# Substitutions in a minibinder against an Erwiniaceae phosphopantetheine-binding protein

Target, a phosphopantetheine-binding protein from Erwiniaceae: MDTDAGVDQRELRERIRQIIARCAALDSAAIDDSSWLAIDLYIDSLILTEIVYETEAAFAISIHESEMTGINQVADYYLLVANKLARR

Starting binder: SELLKGFKSPEDKEIAENALKLADEILKLHEEGKGLSQEELRKQHRALNKKYVGDYKEEIGKSDFPKAQKKKDPELQAKELREFVKARQ

Here is the predicted structure of the unmutated complex.
């Protein structure tokens, strides 16, 4: 019933994973949906700001700082970006 | 240590024990790693987190430890891990 959405979400996740990997100097294979940005990836506020900037440029969206509250795992970030794309 | 005496379940005690070990190792890295590059420090922090709390991310994630990591404040990280242990007693 939602197969097309699943394919789109897979590519979205991969593009975001590559942005995170580049900004945090990580192997993208080490980044899972369940990865915690702080605990697993040790991403601080400066790196997170860079990730957001790169995401905004790559997808032509705007992410306000207040929208990052409660973004703890990679999957949380995927959902945020997916929602922004759906509403643009 | 004394903080471990209040735990009833073996799993809760294991989580607390690992959190306290991580707190100690973070402070040790802070003291001994002052000559390391930021990239190397991040790699070592990731390794410590994986070693000690990698299996307990959901539990640790509910504490203030992730906020302390976002601030890159090792002393606050250790403090929040100890507070996490106290709160679970």
């Amino acid at each position: 019933m939602d197969t097309d959405a699943g394919v789109d979400q897979r590519e979205l996740r991969e593009r975001i994973r590559q942005i995170i990997a580049r900004c945090a100097a990580l192997d993208s294979a080490a980044i899972d949906d369940s990865s915690w940005l702080a605990i697993d990836l040790y991403i601080d506020s400066l790196i997170l700001t860079e990730i957001v900037y790169e995401t905004e440029a790559a997808f032509a969206i705007s992410i306000h700082e207040s929208e990052m509250t409660g973004i703890n795992q990679v999957a949380d970030y995927y959902l945020l970006v997916a929602n922004k794309l759906a509403r643009r | 240590s004394e903080l471990l005496k209040g735990f009833k379940s073996p799993e809760d005690k294991e989580i607390a024990e690992n959190a306290l070990k991580l707190a100690d190792e973070i402070l040790k890295l802070h003291e001994e790693g002052k000559g390391l590059s930021q990239e190397e420090l991040r790699k070592q922090h990731r390794a410590l987190n994986k070693k000690y709390v990698g299996d307990y991310k959901e539990e640790i994630g509910k504490s203030d430890f992730p906020k302390a990591q976002k601030k890159k404040d090792p002393e606050l990280q250790a403090k929040e891990l100890r507070e996490f242990v106290k709160a679970r007693q």

All structures and binding outcomes here were predicted by computer rather than measured.

Step 1. The starting binder, the first parent sequence, received p.Pro66Ala + p.Lys70Leu in helix 4. Pro66 had rested against target Ile39, and Lys70's backbone had hydrogen-bonded to target Ser45. The pair was predicted to impair binding severely and was dropped. The binder shifted, and neither new residue held a steady contact, suggesting that this helix helped seat it.

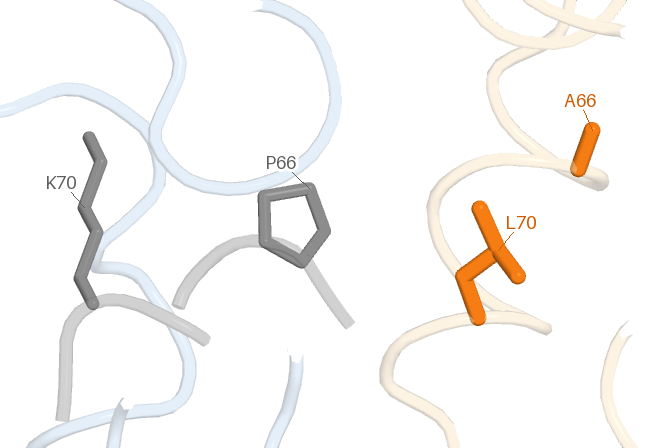
Close-up of p.Pro66Ala + p.Lys70Leu with the old binder overlaid on the new pose, old side chains gray and new ones orange; target residues, blue elsewhere, are too distant to appear. Dashes in these pictures mark polar contacts in a single prediction; the discussion ignores those that don't recur across predictions.

Step 2. In p.Asn49Ala + p.Pro66Ser + p.Gln77Leu, Pro66 changed alongside two hydrogen-bonding residues: Asn49 (helix 2) had engaged target Ile39's backbone, and Gln77 (helix 5) target Tyr42. This variant was predicted to bind more weakly. All three replacements only grazed the target, and new packing between binder Glu58 and target Trp36 apparently could not compensate.

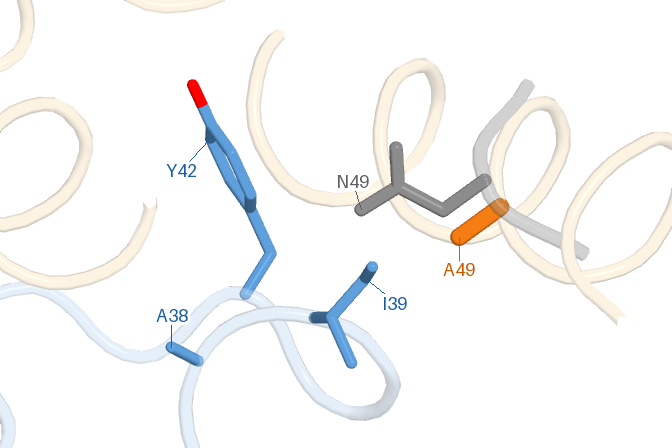
Binder p.Asn49Ala beside target Ala38, Ile39 and Tyr42.

Step 3. Next came p.Asn49Arg + p.Glu58Lys + p.Lys70Asp. Asn49 and Lys70 had bonded to target Ile39 and Ser45, while Glu58 (helix 3) skimmed target Trp36. The combination was predicted to impair binding greatly. No reliable arrangement emerged, so repulsion between binder Asp70 and target Asp44 was only a possible cause.

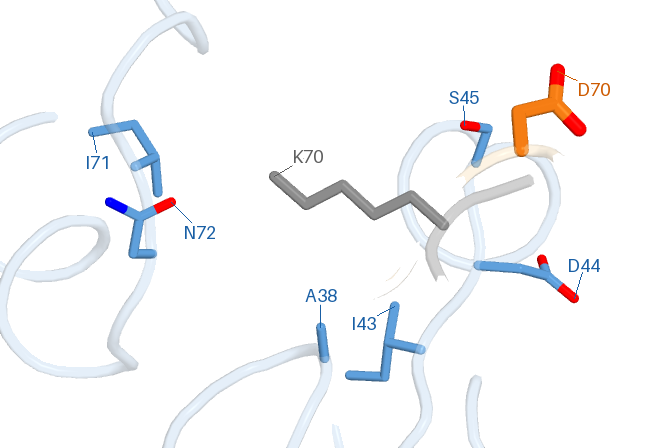
Binder p.Lys70Asp overlaid on the parent pose, near target Ile43, Asp44 and Ser45.

Step 4. With p.Asn49Met + p.Phe65Ile, two partners of target Ile39 changed: hydrogen-bonding Asn49 and, in helix 4, hydrophobic Phe65. Predicted binding was about the same, and the parent sequence stayed. The binder docked differently, with Met49 against target Tyr42 and Asp44 and Ile65 against target Asn72, perhaps trading comparable contacts.

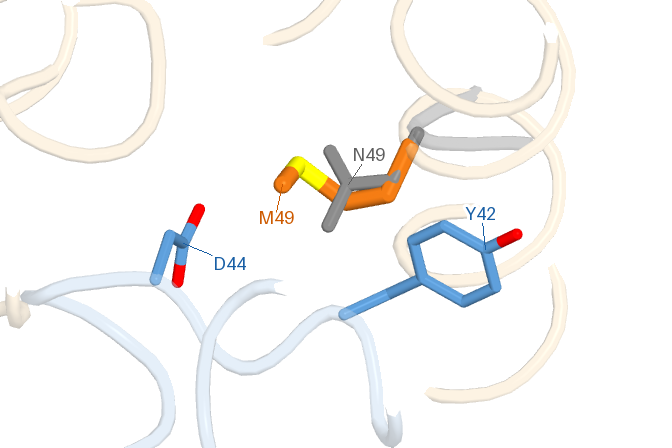
Binder p.Asn49Met near target Tyr42 and Asp44, with the old binder overlaid on the new pose.

Step 5. The set p.Arg46Met + p.Glu58Lys + p.Lys70Gln revisited Glu58 and Lys70 and added Arg46 (helix 2), which had touched target Leu26, Leu41 and Tyr42 and bonded to the target backbone at Ala24 and Leu41. It was predicted to bind more weakly. Gln70 preserved the backbone bonds and Lys58 remained peripheral, but Met46 reached only target Tyr42. Losing arginine's hydrogen-bond donors plausibly contributed, although binder Arg42 took over those backbone partners.

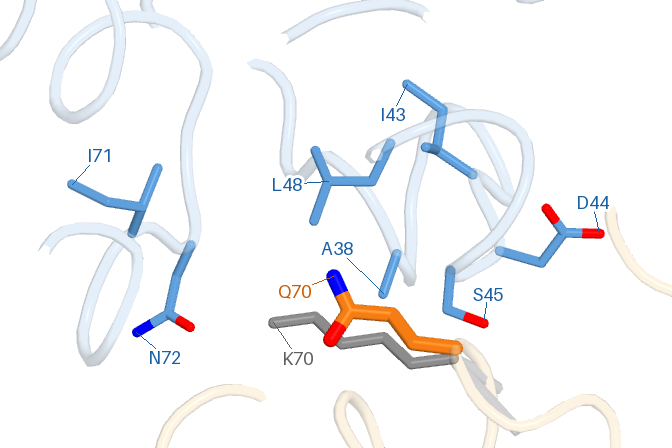
Binder p.Lys70Gln with target Ala38, Asp44 and Ser45.

Step 6. The substitutions were p.His30Asp + p.Val53Ile + p.Lys72Gly. His30 (helix 1) had no lasting target contact, Val53 (helix 2) brushed target Ile39, and loop residue Lys72 formed a salt bridge with target Asp44. Together they were predicted to improve binding, and all three entered the parent sequence. The larger Ile53 settled against target Ile39, while Asp30 and Gly72 made no steady contact. Better hydrophobic packing may have outweighed the lost salt bridge, though no substitution was tested alone.

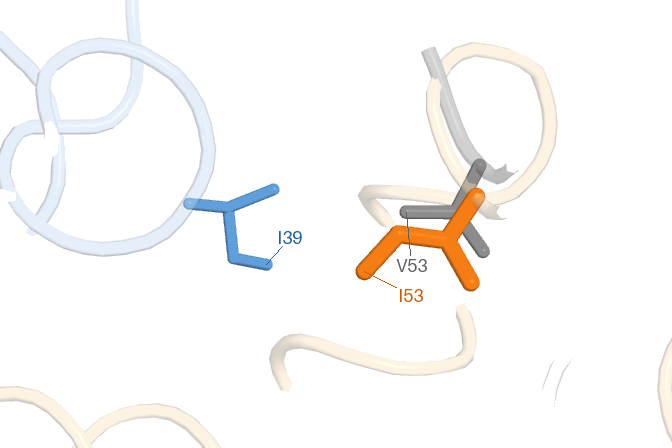
Binder p.Val53Ile next to target Ile39.

Step 7. Helix 2 received p.Glu39Ile + p.Arg42Glu, where Glu39 had touched target Ala25 and Arg42 target Tyr42. The result was predicted to bind more weakly than the new parent sequence. Binder Ile39 lost its contact, and Glu42, still against target Tyr42, lay close to target Asp44, where the like charges probably repelled.

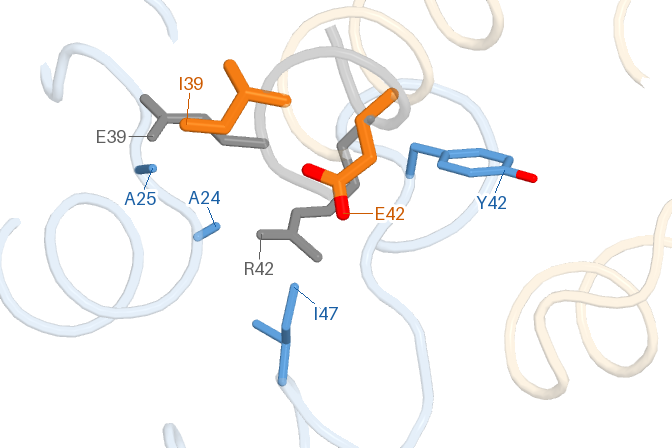
Binder p.Glu39Ile + p.Arg42Glu with target Ala24, Ala25, Tyr42 and Ile47.

Step 8. In p.Lys57Asn + p.Pro66Asp + p.Lys70Met, the helix 4 partners of target Ile39 and Ser45 changed along with Lys57 (helix 3), which had lain across target Trp36 and Ile39 and paired with target Asp40. These substitutions were predicted to impair binding. Asn57 replaced the salt bridge with a hydrogen bond and Asp66 made only glancing contacts, losses that likely exceeded Met70's added packing.

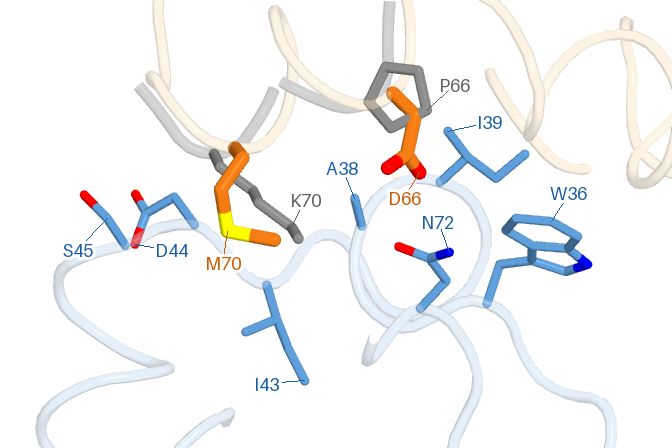
Binder p.Pro66Asp + p.Lys70Met near target Trp36, Ile39, Asp44 and Ser45.

Step 9. The trio p.Glu39Ser + p.Arg46Ser + p.Phe65Met altered, respectively, contacts with target Ala25, the patch around target Leu41, and target Ile39. It was predicted to bind far more weakly. Ser39 and Met65 contributed little contact, and Ser46 offered only a bond to target Asp40's backbone. Serine was presumably too short to cover arginine's footprint.

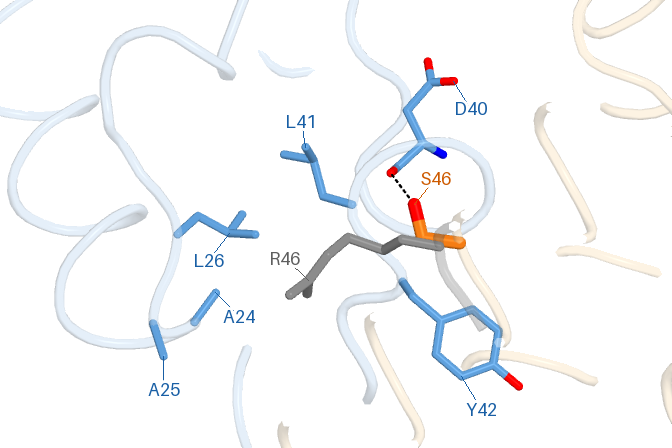
Binder p.Arg46Ser facing target Leu26, Asp40, Leu41 and Tyr42.

Step 10. Before p.Arg42Lys + p.Glu58Leu + p.Lys70Phe, the old residues had leaned on target Tyr42, skimmed target Trp36 and bonded to target Ser45, respectively. The changes were predicted to impair binding sharply. The complex could not be modelled with confidence, leaving no contacts to explain why.

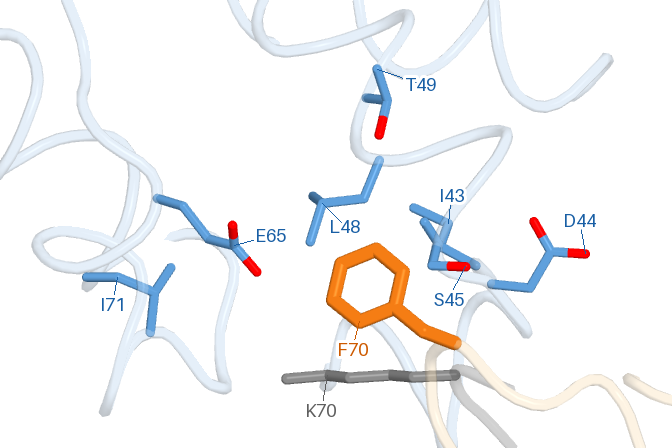
Binder p.Lys70Phe overlaid on the parent pose, near target Asp44, Ser45 and Leu48.

Step 11. The next variant carried p.Glu39Lys + p.Ile53Tyr + p.Lys70Glu, at residues that had met target Ala25, Ile39 and Ser45. It was predicted to bind much more weakly. Lys39 and Tyr53 retained their partners, but Glu70 lost the backbone bonds, possibly because target Asp44 repelled its carboxylate.

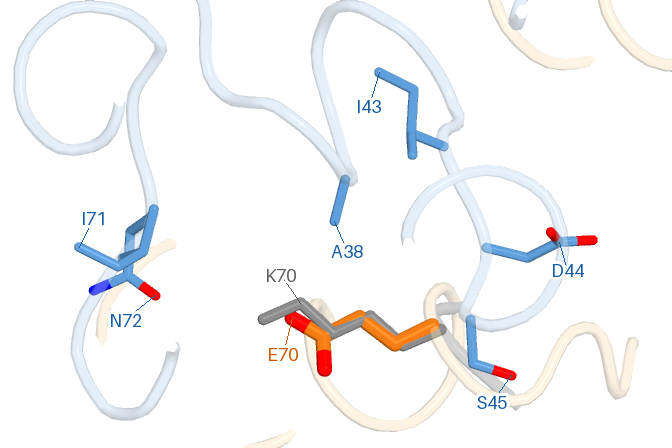
Binder p.Lys70Glu beside target Ile43, Asp44 and Ser45.

Step 12. In p.Glu39Met + p.Lys57Val + p.Gln69Tyr, the partners of target Ala25 and Asp40 changed with Gln69 (helix 4), which had bonded to target Ala38's backbone and touched target Tyr42. This was predicted to impair binding strongly. Much of the packing survived, but Val57 lost target Asp40 and Tyr69 lacked the hydrogen bond, suggesting that these polar links mattered.

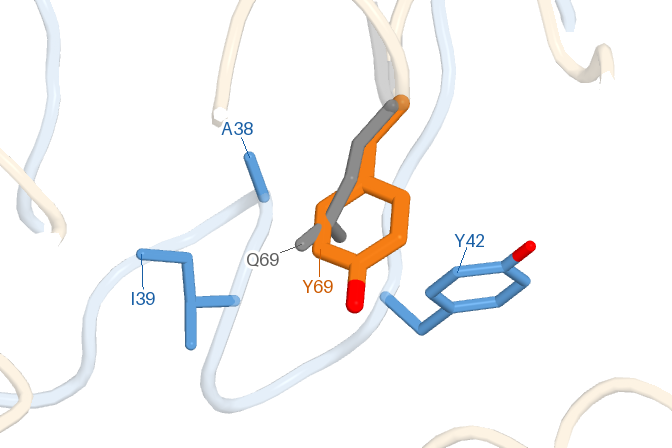
Binder p.Gln69Tyr with target Ala38, Ile39 and Tyr42.

Step 13. The pair p.His45Tyr + p.Gly61Ile replaced His45 (helix 2), hydrogen-bonded to target Tyr42, and Gly61 (helix 3), at the fringe of target Trp36 and Ile39. The variant was predicted to bind more weakly. Ile61 reached target Trp36, but Tyr45 packed without the hydrogen bond and binder Ile53 left target Ile39. Either loss could have been responsible.

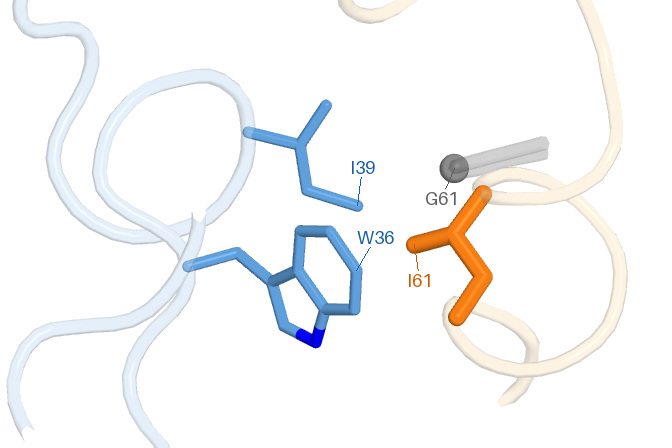
Binder p.Gly61Ile near target Trp36 and Ile39.

Step 14. With p.Gln69Glu + p.Gly72Met, the glutamine touching target Ala38 and Tyr42 changed alongside the contact-free loop glycine. The pair was predicted to impair binding severely. Met72 met target Tyr42, and Glu69's backbone bonded to target Ser45 while binder Lys70's no longer did. Extra negative charge on this acidic face may have displaced helix 4.

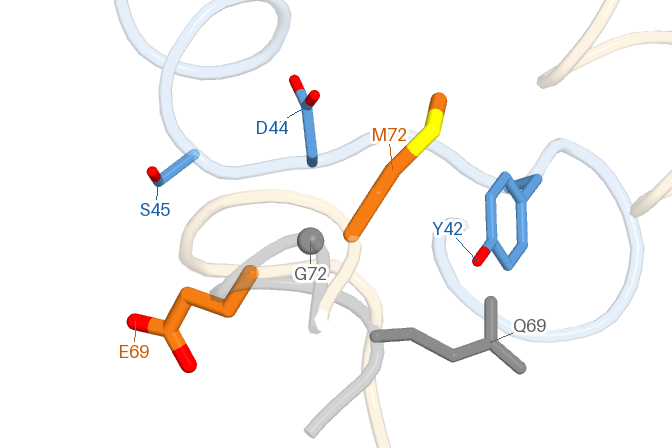
Binder p.Gln69Glu + p.Gly72Met near target Tyr42, Asp44 and Ser45, with the old binder overlaid on the new pose.

Step 15. Next were p.Glu39Asp + p.Gly61Asn, at the contact with target Ala25 and the edge of target Trp36. Predicted binding was essentially unchanged, and neither was kept. Asp39 held its contact and Asn61 rested on target Trp36, but binder Ile53 slipped off target Ile39, so gains and losses seemingly cancelled.

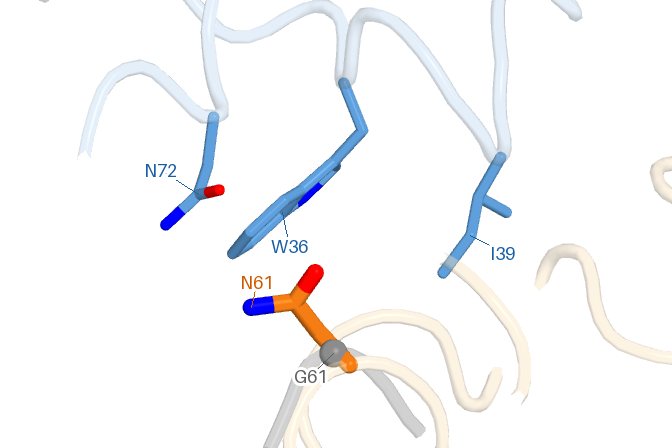
Binder p.Gly61Asn with target Trp36, Ile39 and Asn72.

Step 16. The set p.His45Phe + p.Arg46His + p.Glu58Gln replaced the neighbours bonded to target Tyr42 and Leu41, plus peripheral Glu58. This design was predicted to bind far more weakly. It had no dependable placement, although phenylalanine's inability to hydrogen-bond and histidine's shorter reach were plausible causes.

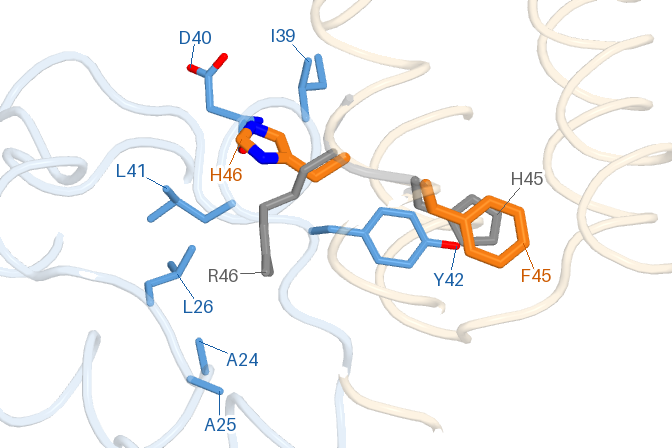
Binder p.His45Phe + p.Arg46His overlaid on the parent pose, near target Leu26, Asp40, Leu41 and Tyr42.

Step 17. In p.His45Met + p.Lys57Met + p.Lys70Tyr, the outgoing residues had made polar links to target Tyr42, Asp40 and Ser45. The substitutions were predicted to impair binding greatly. All three replacements packed against the target, and Tyr70 retained backbone bonding, but the methionines supplied neither the hydrogen bond nor the salt bridge. Packing alone appeared insufficient.

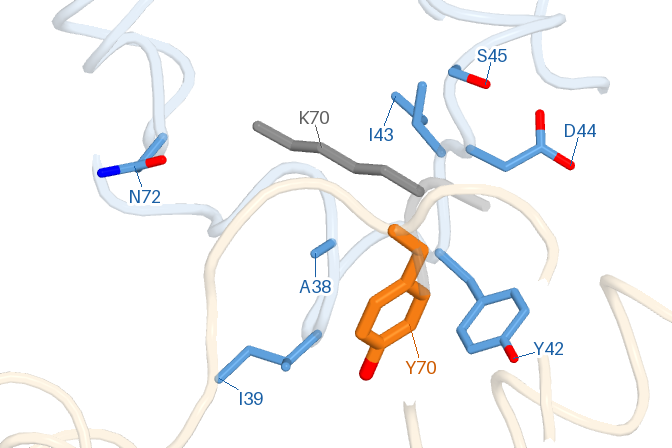
Binder p.Lys70Tyr beside target Ala38, Asp44 and Ser45.

Step 18. The pair p.Lys70Leu + p.Gly72Asn changed the lysine whose backbone held target Ser45 and the glycine that had no steady partner. The variant was predicted to bind more tightly and became the parent sequence. Leu70 kept the backbone bonds and lay against target Asp44, while Asn72 hydrogen-bonded to target Tyr42 and Asp44. Its small amide probably suited this polar loop, though the two effects were not separated. Leu70's presence here suggested that step 1's result reflected p.Pro66Ala or the different background.

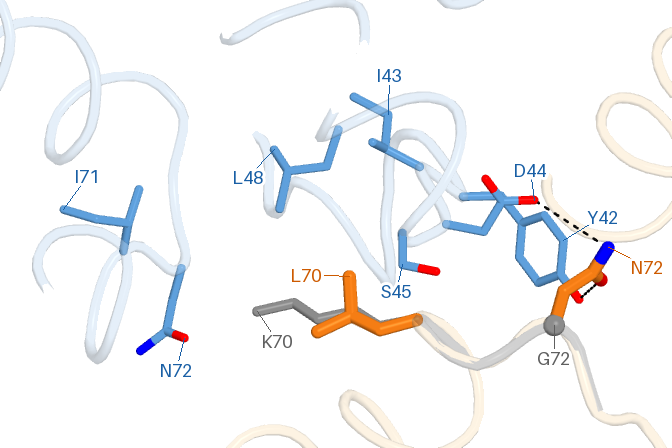
Binder p.Lys70Leu + p.Gly72Asn with target Tyr42, Asp44 and Ser45.

Step 19. The substitutions p.His45Tyr + p.Arg46Phe + p.Gln69Val replaced residues bonded to target Tyr42 and to the target backbone at Leu41 and Ala38. They were predicted to impair binding substantially. Each new side chain packed without hydrogen-bonding, and binder Asn72 lost its bond to target Tyr42, again pointing to a need for polar groups.

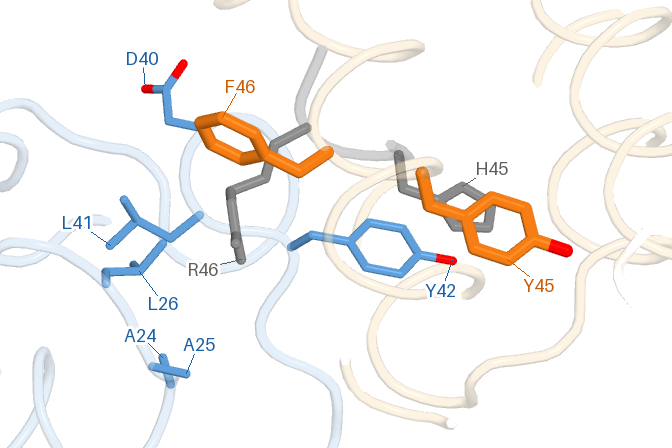
Binder p.His45Tyr + p.Arg46Phe near target Asp40, Leu41 and Tyr42.

The design with the best predicted binding came from step 18 and differed from the start by p.His30Asp + p.Val53Ile + p.Lys70Leu + p.Lys72Asn.

Final binder: SELLKGFKSPEDKEIAENALKLADEILKLDEEGKGLSQEELRKQHRALNKKYIGDYKEEIGKSDFPKAQLKNDPELQAKELREFVKARQ

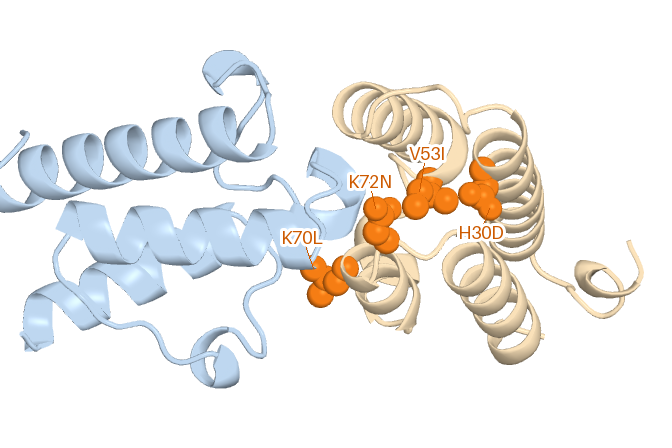
The final complex, with the target pale blue, the binder pale orange and side chains that differ from the start as orange spheres.

Overall, the predictions favored a binder that combined hydrophobic cover of target Ile39, from Ile53 and Pro66, with well-placed polar groups. Binder His45, Asn72 and Gln77 hydrogen-bonded to target Tyr42, and Asn72 also to target Asp44. The binder's long Arg46 and amide-bearing Asn49 and Gln69 reached the target backbone, while binder Lys57 supplied a positive charge for target Asp40. Binder position 70 held target Ser45 through its backbone and accommodated leucine alongside Asn72.

The predictions disfavored designs with acidic residues at binder positions 42, 66, 69 or 70, any tested replacement of Pro66 or Arg46, or hydrophobic and aromatic stand-ins for His45, Lys57 and Gln69. Because substitutions always came in groups, each single-position preference remained an inference.